# A nanobody against a Micrococcales acyltransferase

The target is an acyltransferase from Micrococcales, possibly just one domain of it. The site is a stretch of strands and loops, with a small hydrophobic patch among charged residues.

Target sequence: MKIDIAWSTLVRPGCLIRSRRLTVGRGSTINYACVFDNRAGVRIGDRVGIGIGVKFLNTDHDISDPDCRAGSGKSAGVLVGDGVFIGSNAVILPGVTIGDGAVIGASALVSTDCEPHGLYVGVPARLVRTLPLETEPKTATSS

Starting nanobody: DVQLQASGGGSVQAGGSLRLSCVASQNIKSFKGPGWYRQVPGSQRERVALIFYGDPEYAGSVEGRFTISRDNAKNSIYLQMNNLKPEDSAVYYCRAIGSRFYWGQGTQVTVSS

Predicted complex (target, then binder):
Amino acid sequence: MKIDIAWSTLVRPGCLIRSRRLTVGRGSTINYACVFDNRAGVRIGDRVGIGIGVKFLNTDHDISDPDCRAGSGKSAGVLVGDGVFIGSNAVILPGVTIGDGAVIGASALVSTDCEPHGLYVGVPARLVRTLPLETEPKTATSS
Amino acid sequence: DVQLQASGGGSVQAGGSLRLSCVASQNIKSFKGPGWYRQVPGSQRERVALIFYGDPEYAGSVEGRFTISRDNAKNSIYLQMNNLKPEDSAVYYCRAIGSRFYWGQGTQVTVSS
């Protein structure tokens, strides 16, 4: 499998990419010093903003053995929809799907899937609110 | 509101096969990430397979043994499970991603050694 980053997507310096299994759609930005531990894959959609130092993790370890907490590994890829914003220093755990238009707060630990258009913050990340599905004009009146 | 109905679970001996089906009440063509999750008692629900923008994605533990597919004409998502192992025993749930996550009812898969 080959790295597939759309021509219109900007990738800032200092990123570590551990495998060829990285796909990034059009019009996205990957900021400085991101880490892609992507041996099971990371797919990122269109118009996605990835903050400075975001880590995408694909592997975890079985911790049941007290003599070796870094036990046998399990791998699962990370999937990021269109229009997502991931704040700086967020950590995305293996197997997470981030739905279209979700926003991940800076330094959040994302251990579960994120609903489309959800604002997720904290350690562990929790849904704070659902963002509007449509852009409203500034003069529009909410009912 | 979207309704998902999962079926096809059952009991099978190790090495056997099962095919799960999930039928949506609305056109699944409009949903992103239709897929399957599983859960054993006392554990978190985990991703098994899903279709993300037309591409299948599998958990490492099932890659090569399970195949996800969909049939838009039948509003259905399928999981073909081959070479089943006892550790595949779980309740399997289908999920679709639309304006939110929509979950189906579980279907039990039991694999005996």

Numbering is sequential along each chain, not by an antibody scheme. At the start, binder F52 rests on target L79 and V80, binder K32 and Y53 meet the target's acidic D82 and D100, and binder F101 lies along the target loop from D113 to P116.

All structures and changes in binding described here are computed, and none has been checked by measurement. Each variant makes replacements in the incumbent, the best binder so far, and is compared with it.

## CDR2 and the flanking loops

The first variant makes Y to G at position 53 and E to W at position 57, and is a poorer predicted binder. Glycine gives up the tyrosine's packing and its hydrogen bonds to target D82 and D100. The tryptophan lies against target A40 to V42 and G77 instead of L79, apparently without compensating.

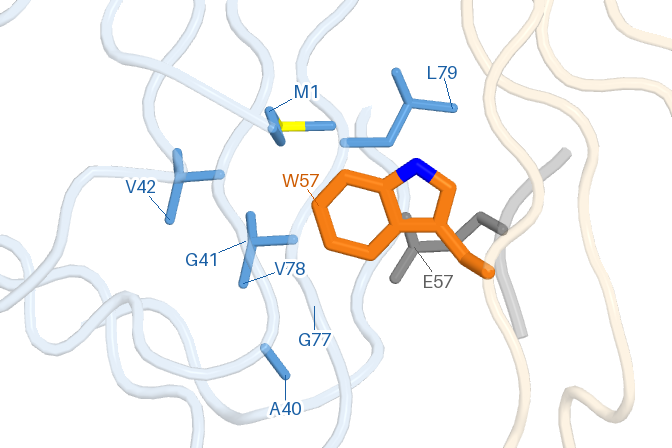
E to W at position 57 near target A40, G41, V42 and G77, with the old side chain gray, the new one orange and target residues blue. In every panel, a dashed line is a polar contact in that particular model; the description keeps to bonds found in a majority of the models.

Y to H at position 53, R to Y at position 95 and F to K at position 101 are predicted to diminish binding greatly. No reliable pose emerges. Losing the arginine's salt bridge to target D113 and the phenylalanine's packing beside it could well contribute.

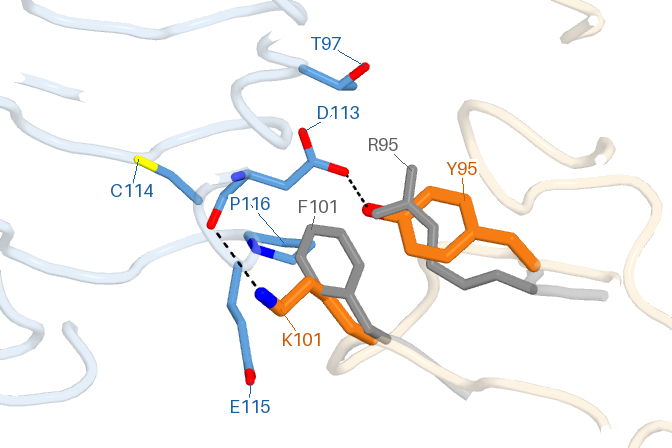
F to K at position 101 and R to Y at position 95, by target D113 to P116.

With K to D at position 32 and F to T at position 52, predicted affinity falls sharply. The binder cannot be placed with confidence, but aspartate would face the target acids that lysine paired with, and threonine would cover less of target L79.

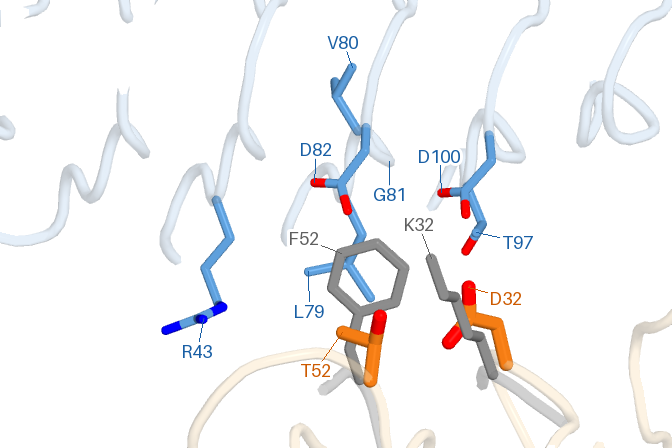
F to T at position 52 and K to D at position 32, overlaid on the earlier pose near target L79 and D100.

I to V at position 97 with F to G at position 101 makes the modelled interaction much weaker. The geometry is uncertain, though both replacements trim side chains that rested on target P116.

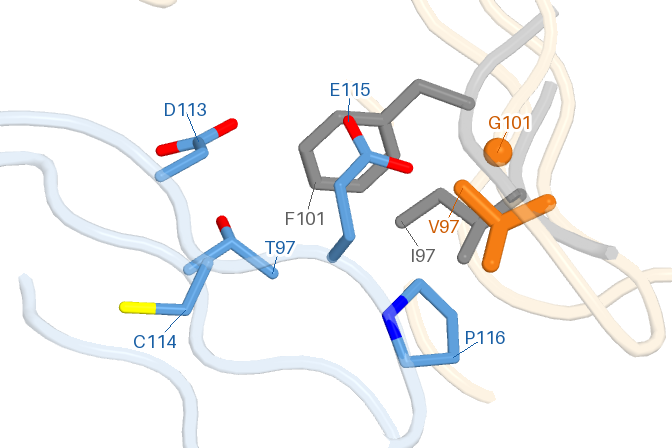
F to G at position 101 and I to V at position 97, near target P116.

F to Q at position 52 and F to P at position 101 are predicted to be very harmful. There is no dependable model to inspect. Both rings are gone, however, and proline may also disturb the backbone hydrogen bond to target E115.

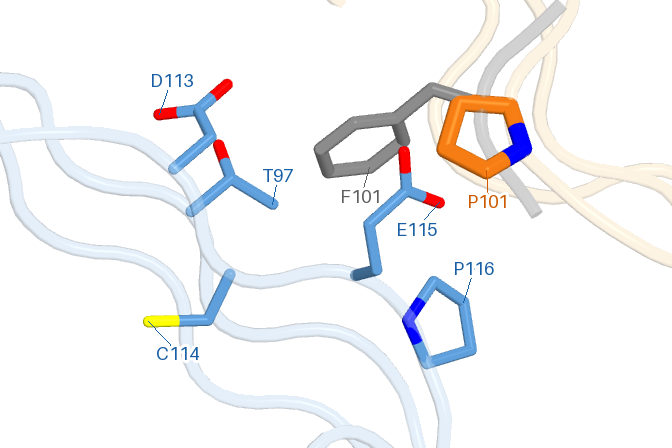
F to P at position 101, overlaid on the earlier pose by target D113 to P116.

K to S at position 32 and S to D at position 99 are predicted to boost binding, and this variant becomes the incumbent. Serine surrenders the salt bridges to target D82 and D100, so these seem dispensable here. The aspartate settles against target L133, previously only grazed, and binder F52 gains a backbone hydrogen bond to target R43. Either replacement could be responsible.

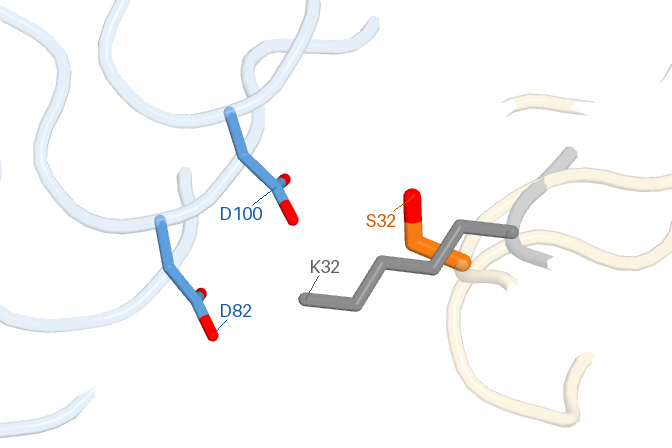
K to S at position 32, beside target D82 and D100.

With F to W at position 52 and E to V at position 57, predicted affinity rises, and both are carried forward. Tryptophan keeps target L79 and V80 and spreads onto R43, G81 and T97, though the backbone bond to R43 goes. Valine lets go of target L79, while binder R47 gains a hydrogen bond to the target G95 backbone. The broader ring plausibly suits this patch, but its effect is not isolated.

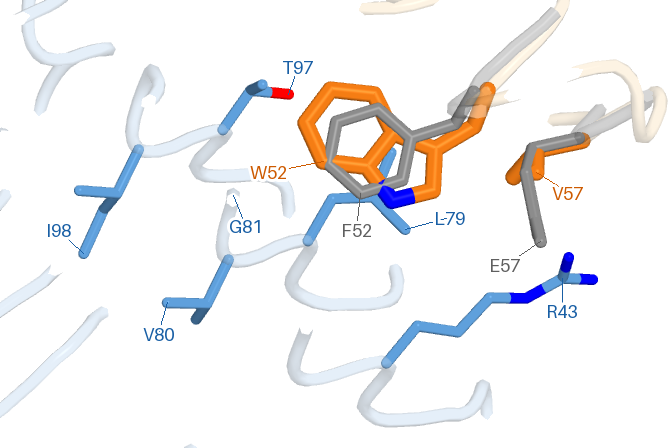
F to W at position 52 and E to V at position 57, near target R43, L79 and T97.

## The acidic pair and the D113 to P116 loop

Y to K at position 53 with G to L at position 98 leaves predicted binding about the same, so the incumbent stays. A salt bridge to target D82 replaces the tyrosine's packing and hydrogen bonds, perhaps an even trade. Leucine, like glycine, only brushes target P116.

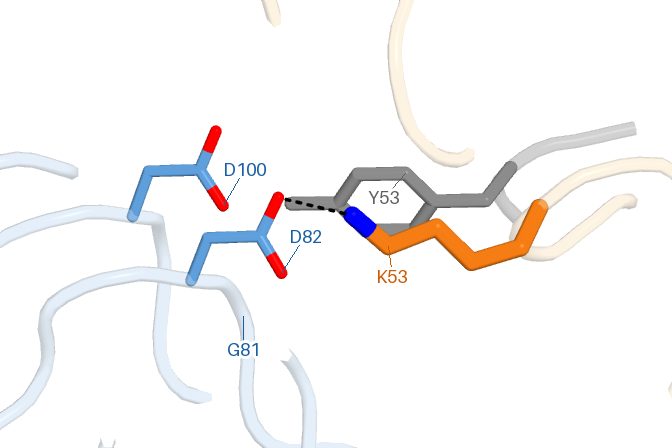
Y to K at position 53, by target G81, D82 and D100.

W to V at position 52 and F to R at position 101 give a far poorer predicted binder. No convincing arrangement is found, possibly because aromatic packing disappears from both the target's L79 patch and its D113 loop.

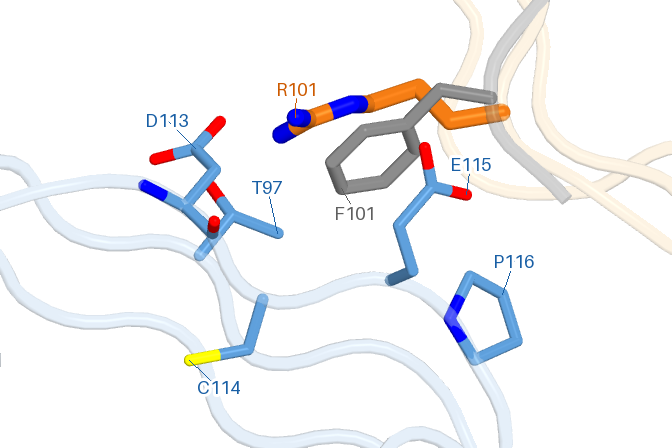
F to R at position 101, overlaid on the earlier pose by target D113 to P116.

Combining Y to W at position 53, D to T at position 55 and R to F at position 100 greatly weakens the modelled interaction. Tryptophan scarcely reaches the target acids that tyrosine bonded to, and threonine loses the salt bridge to target R43. Binder position 100 stays peripheral, so the lost polar contacts are the likelier cause.

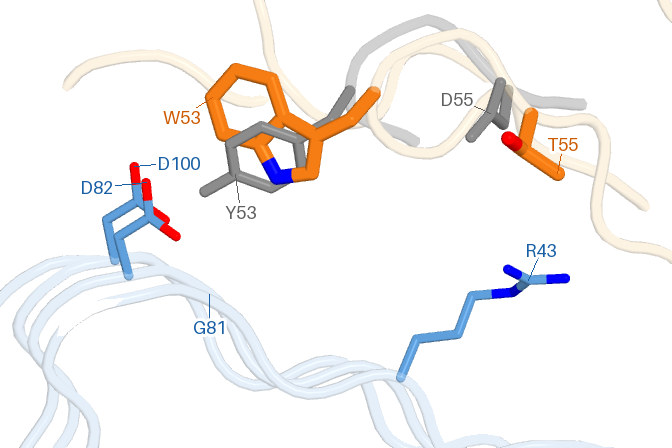
Y to W at position 53 and D to T at position 55, near target R43, D82 and D100.

Y to K at position 53 with D to S at position 99 is predicted to be harmless but no improvement, and is not kept. Lysine again swaps the tyrosine's contacts for a salt bridge to target D82, while position 99 only skims target P116 either way.

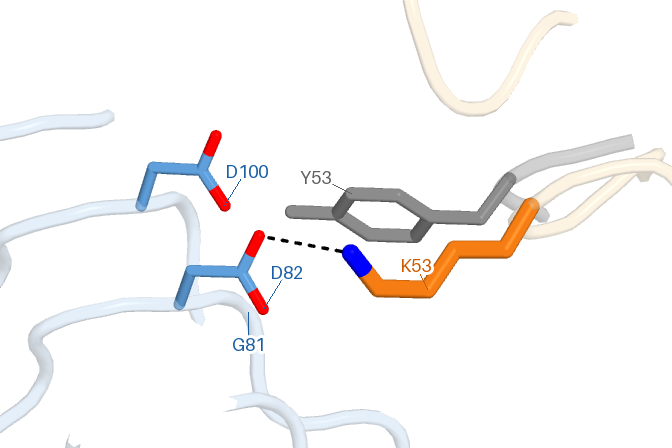
Y to K at position 53, facing target D82 and D100.

After R to P at position 100 and F to I at position 101, predicted affinity falls steeply. Proline remains marginal, and isoleucine loses target C114, P116 and the backbone bond to E115. Binder D99 now sits near the like-charged target E115, and binder Y37 and D55 lose their bonds to target D113 and R43, suggesting a wider shift.

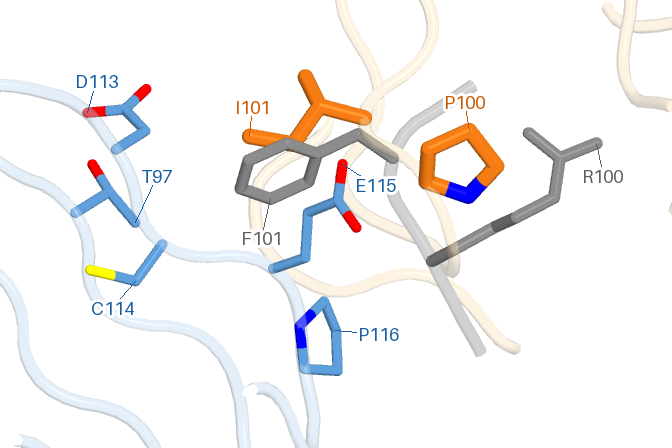
F to I at position 101 and R to P at position 100, by target D113 to P116.

P to I at position 34, Y to K at position 53 and G to Y at position 98 give a better predicted binder, the new incumbent. Lysine now bridges target D100 as well as D82, binder S32 hydrogen-bonds to target D100, and binder V57 meets target R43. Some contacts lapse, including binder Y37's bond to target D113. Position 34 makes no steady contact and position 98 hardly any, yet lysine brought no gain with its earlier partners, so these two may help by shaping the loops.

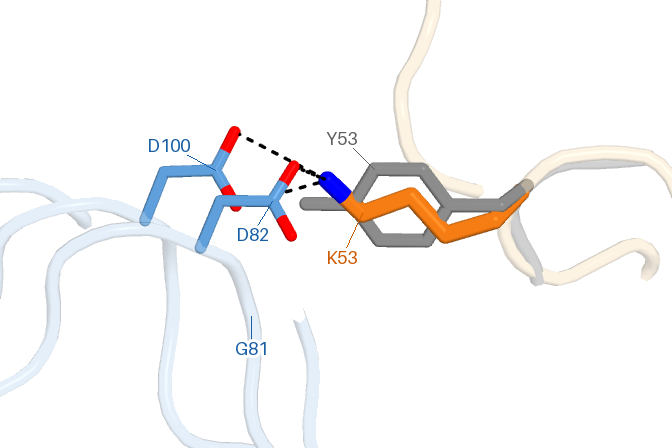
Y to K at position 53, with target G81, D82 and D100.

## The L79 patch and its charged surroundings

W to Y at position 52 with K to R at position 53 is predicted to diminish binding severely. Arginine preserves the salt bridges to target D82 and D100, but tyrosine keeps only target L79, losing G81 and T97. Binder D55 also parts from target R43. The smaller footprint is a plausible cause.

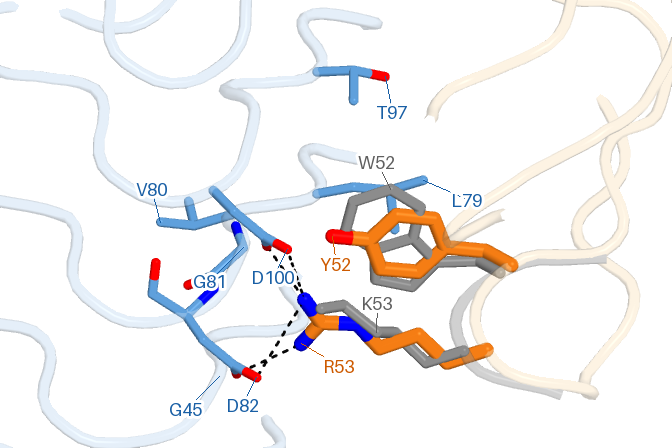
W to Y at position 52 and K to R at position 53, near target L79, D82 and D100.

With K to M at position 53 and F to R at position 101, the modelled interaction gets much weaker. Methionine leaves the acidic pair for target G45. Arginine forms a salt bridge with target E115 but abandons the rest of that loop, suggesting that charge is a poor substitute for broad packing.

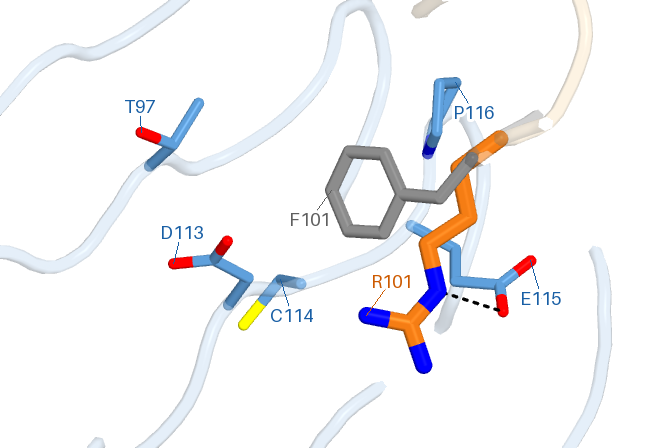
F to R at position 101, beside target D113 to P116.

S to D at position 32, Y to H at position 98 and R to I at position 100 are predicted to be harmful. The latter two positions stay at the fringe. Aspartate puts a negative charge beside target D100, where serine had a hydrogen bond, so repulsion is the likely explanation.

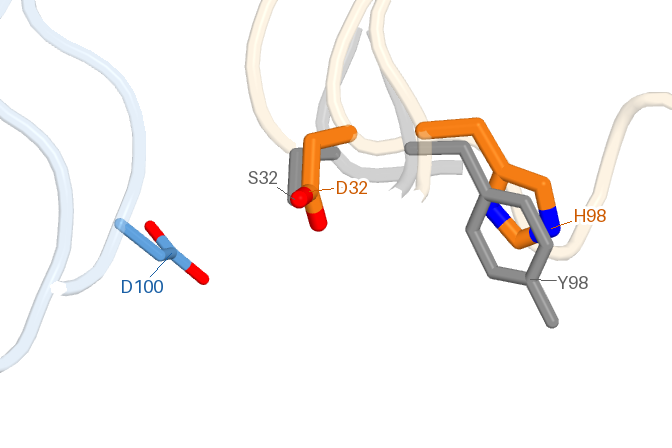
S to D at position 32 and Y to H at position 98, with target D100.

K to R at position 53 with F to A at position 101 lowers predicted affinity. Arginine retains the lysine's salt bridges, and alanine keeps the backbone bond to target E115. The ring's packing is lost, which probably matters, although arginine may share the blame.

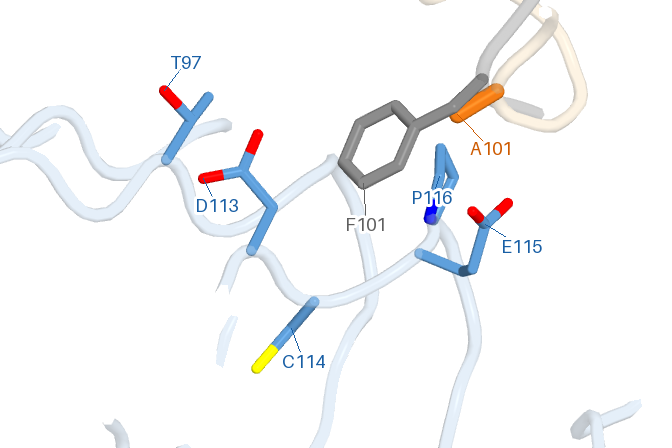
F to A at position 101, near target D113 to P116.

W to R at position 52, D to Q at position 55 and F to M at position 101 yield a poorer predicted binder. Methionine reproduces the phenylalanine's contacts, so the cost may lie elsewhere. Arginine leaves target L79 and T97 for D82 and D100, binder S32 and K53 lose their hold on target D100, and glutamine drops the salt bridge to target R43.

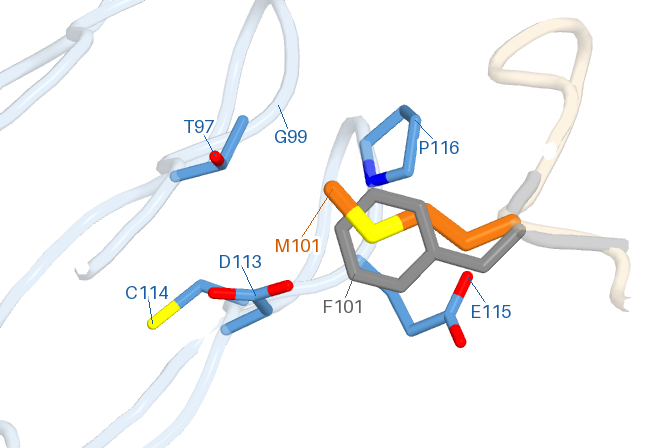
F to M at position 101, along target D113 to P116.

## The whole interface

The best design carries S32, I34, W52, K53, V57, Y98 and D99. It is a far better predicted binder than the start, with a confidently modelled interface.

Final nanobody: DVQLQASGGGSVQAGGSLRLSCVASQNIKSFSGIGWYRQVPGSQRERVALIWKGDPVYAGSVEGRFTISRDNAKNSIYLQMNNLKPEDSAVYYCRAIYDRFYWGQGTQVTVSS

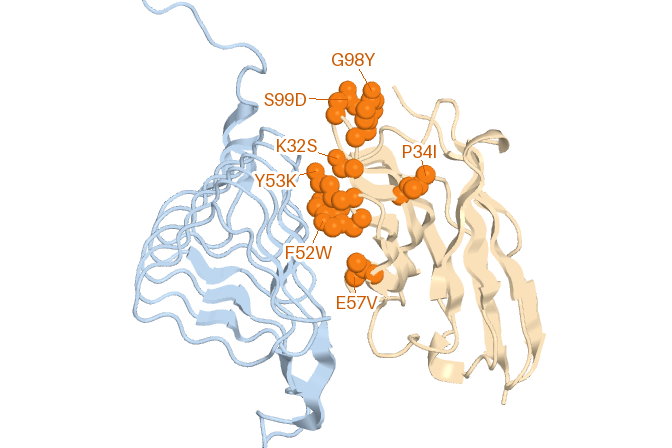
The final complex, with the target pale blue, the binder pale orange and side chains that differ from the start as orange spheres.

Because replacements always came in groups, individual preferences are inferences. The predictions favor broad aromatic packing: tryptophan at binder position 52 over target L79, G81 and T97, and phenylalanine at position 101 along target D113 to P116. Facing target D82 and D100, they favor lysine or tyrosine at position 53, with serine at position 32. Binder D55, R95 and E46 supply opposite charges for target R43, D113 and K74, and binder R47 adds hydrogen bonds, though E46 and R47 were never varied.

The predictions argue against small or charged residues at positions 52 and 101, an acid at position 32, and giving up the polar contacts of positions 53 and 55.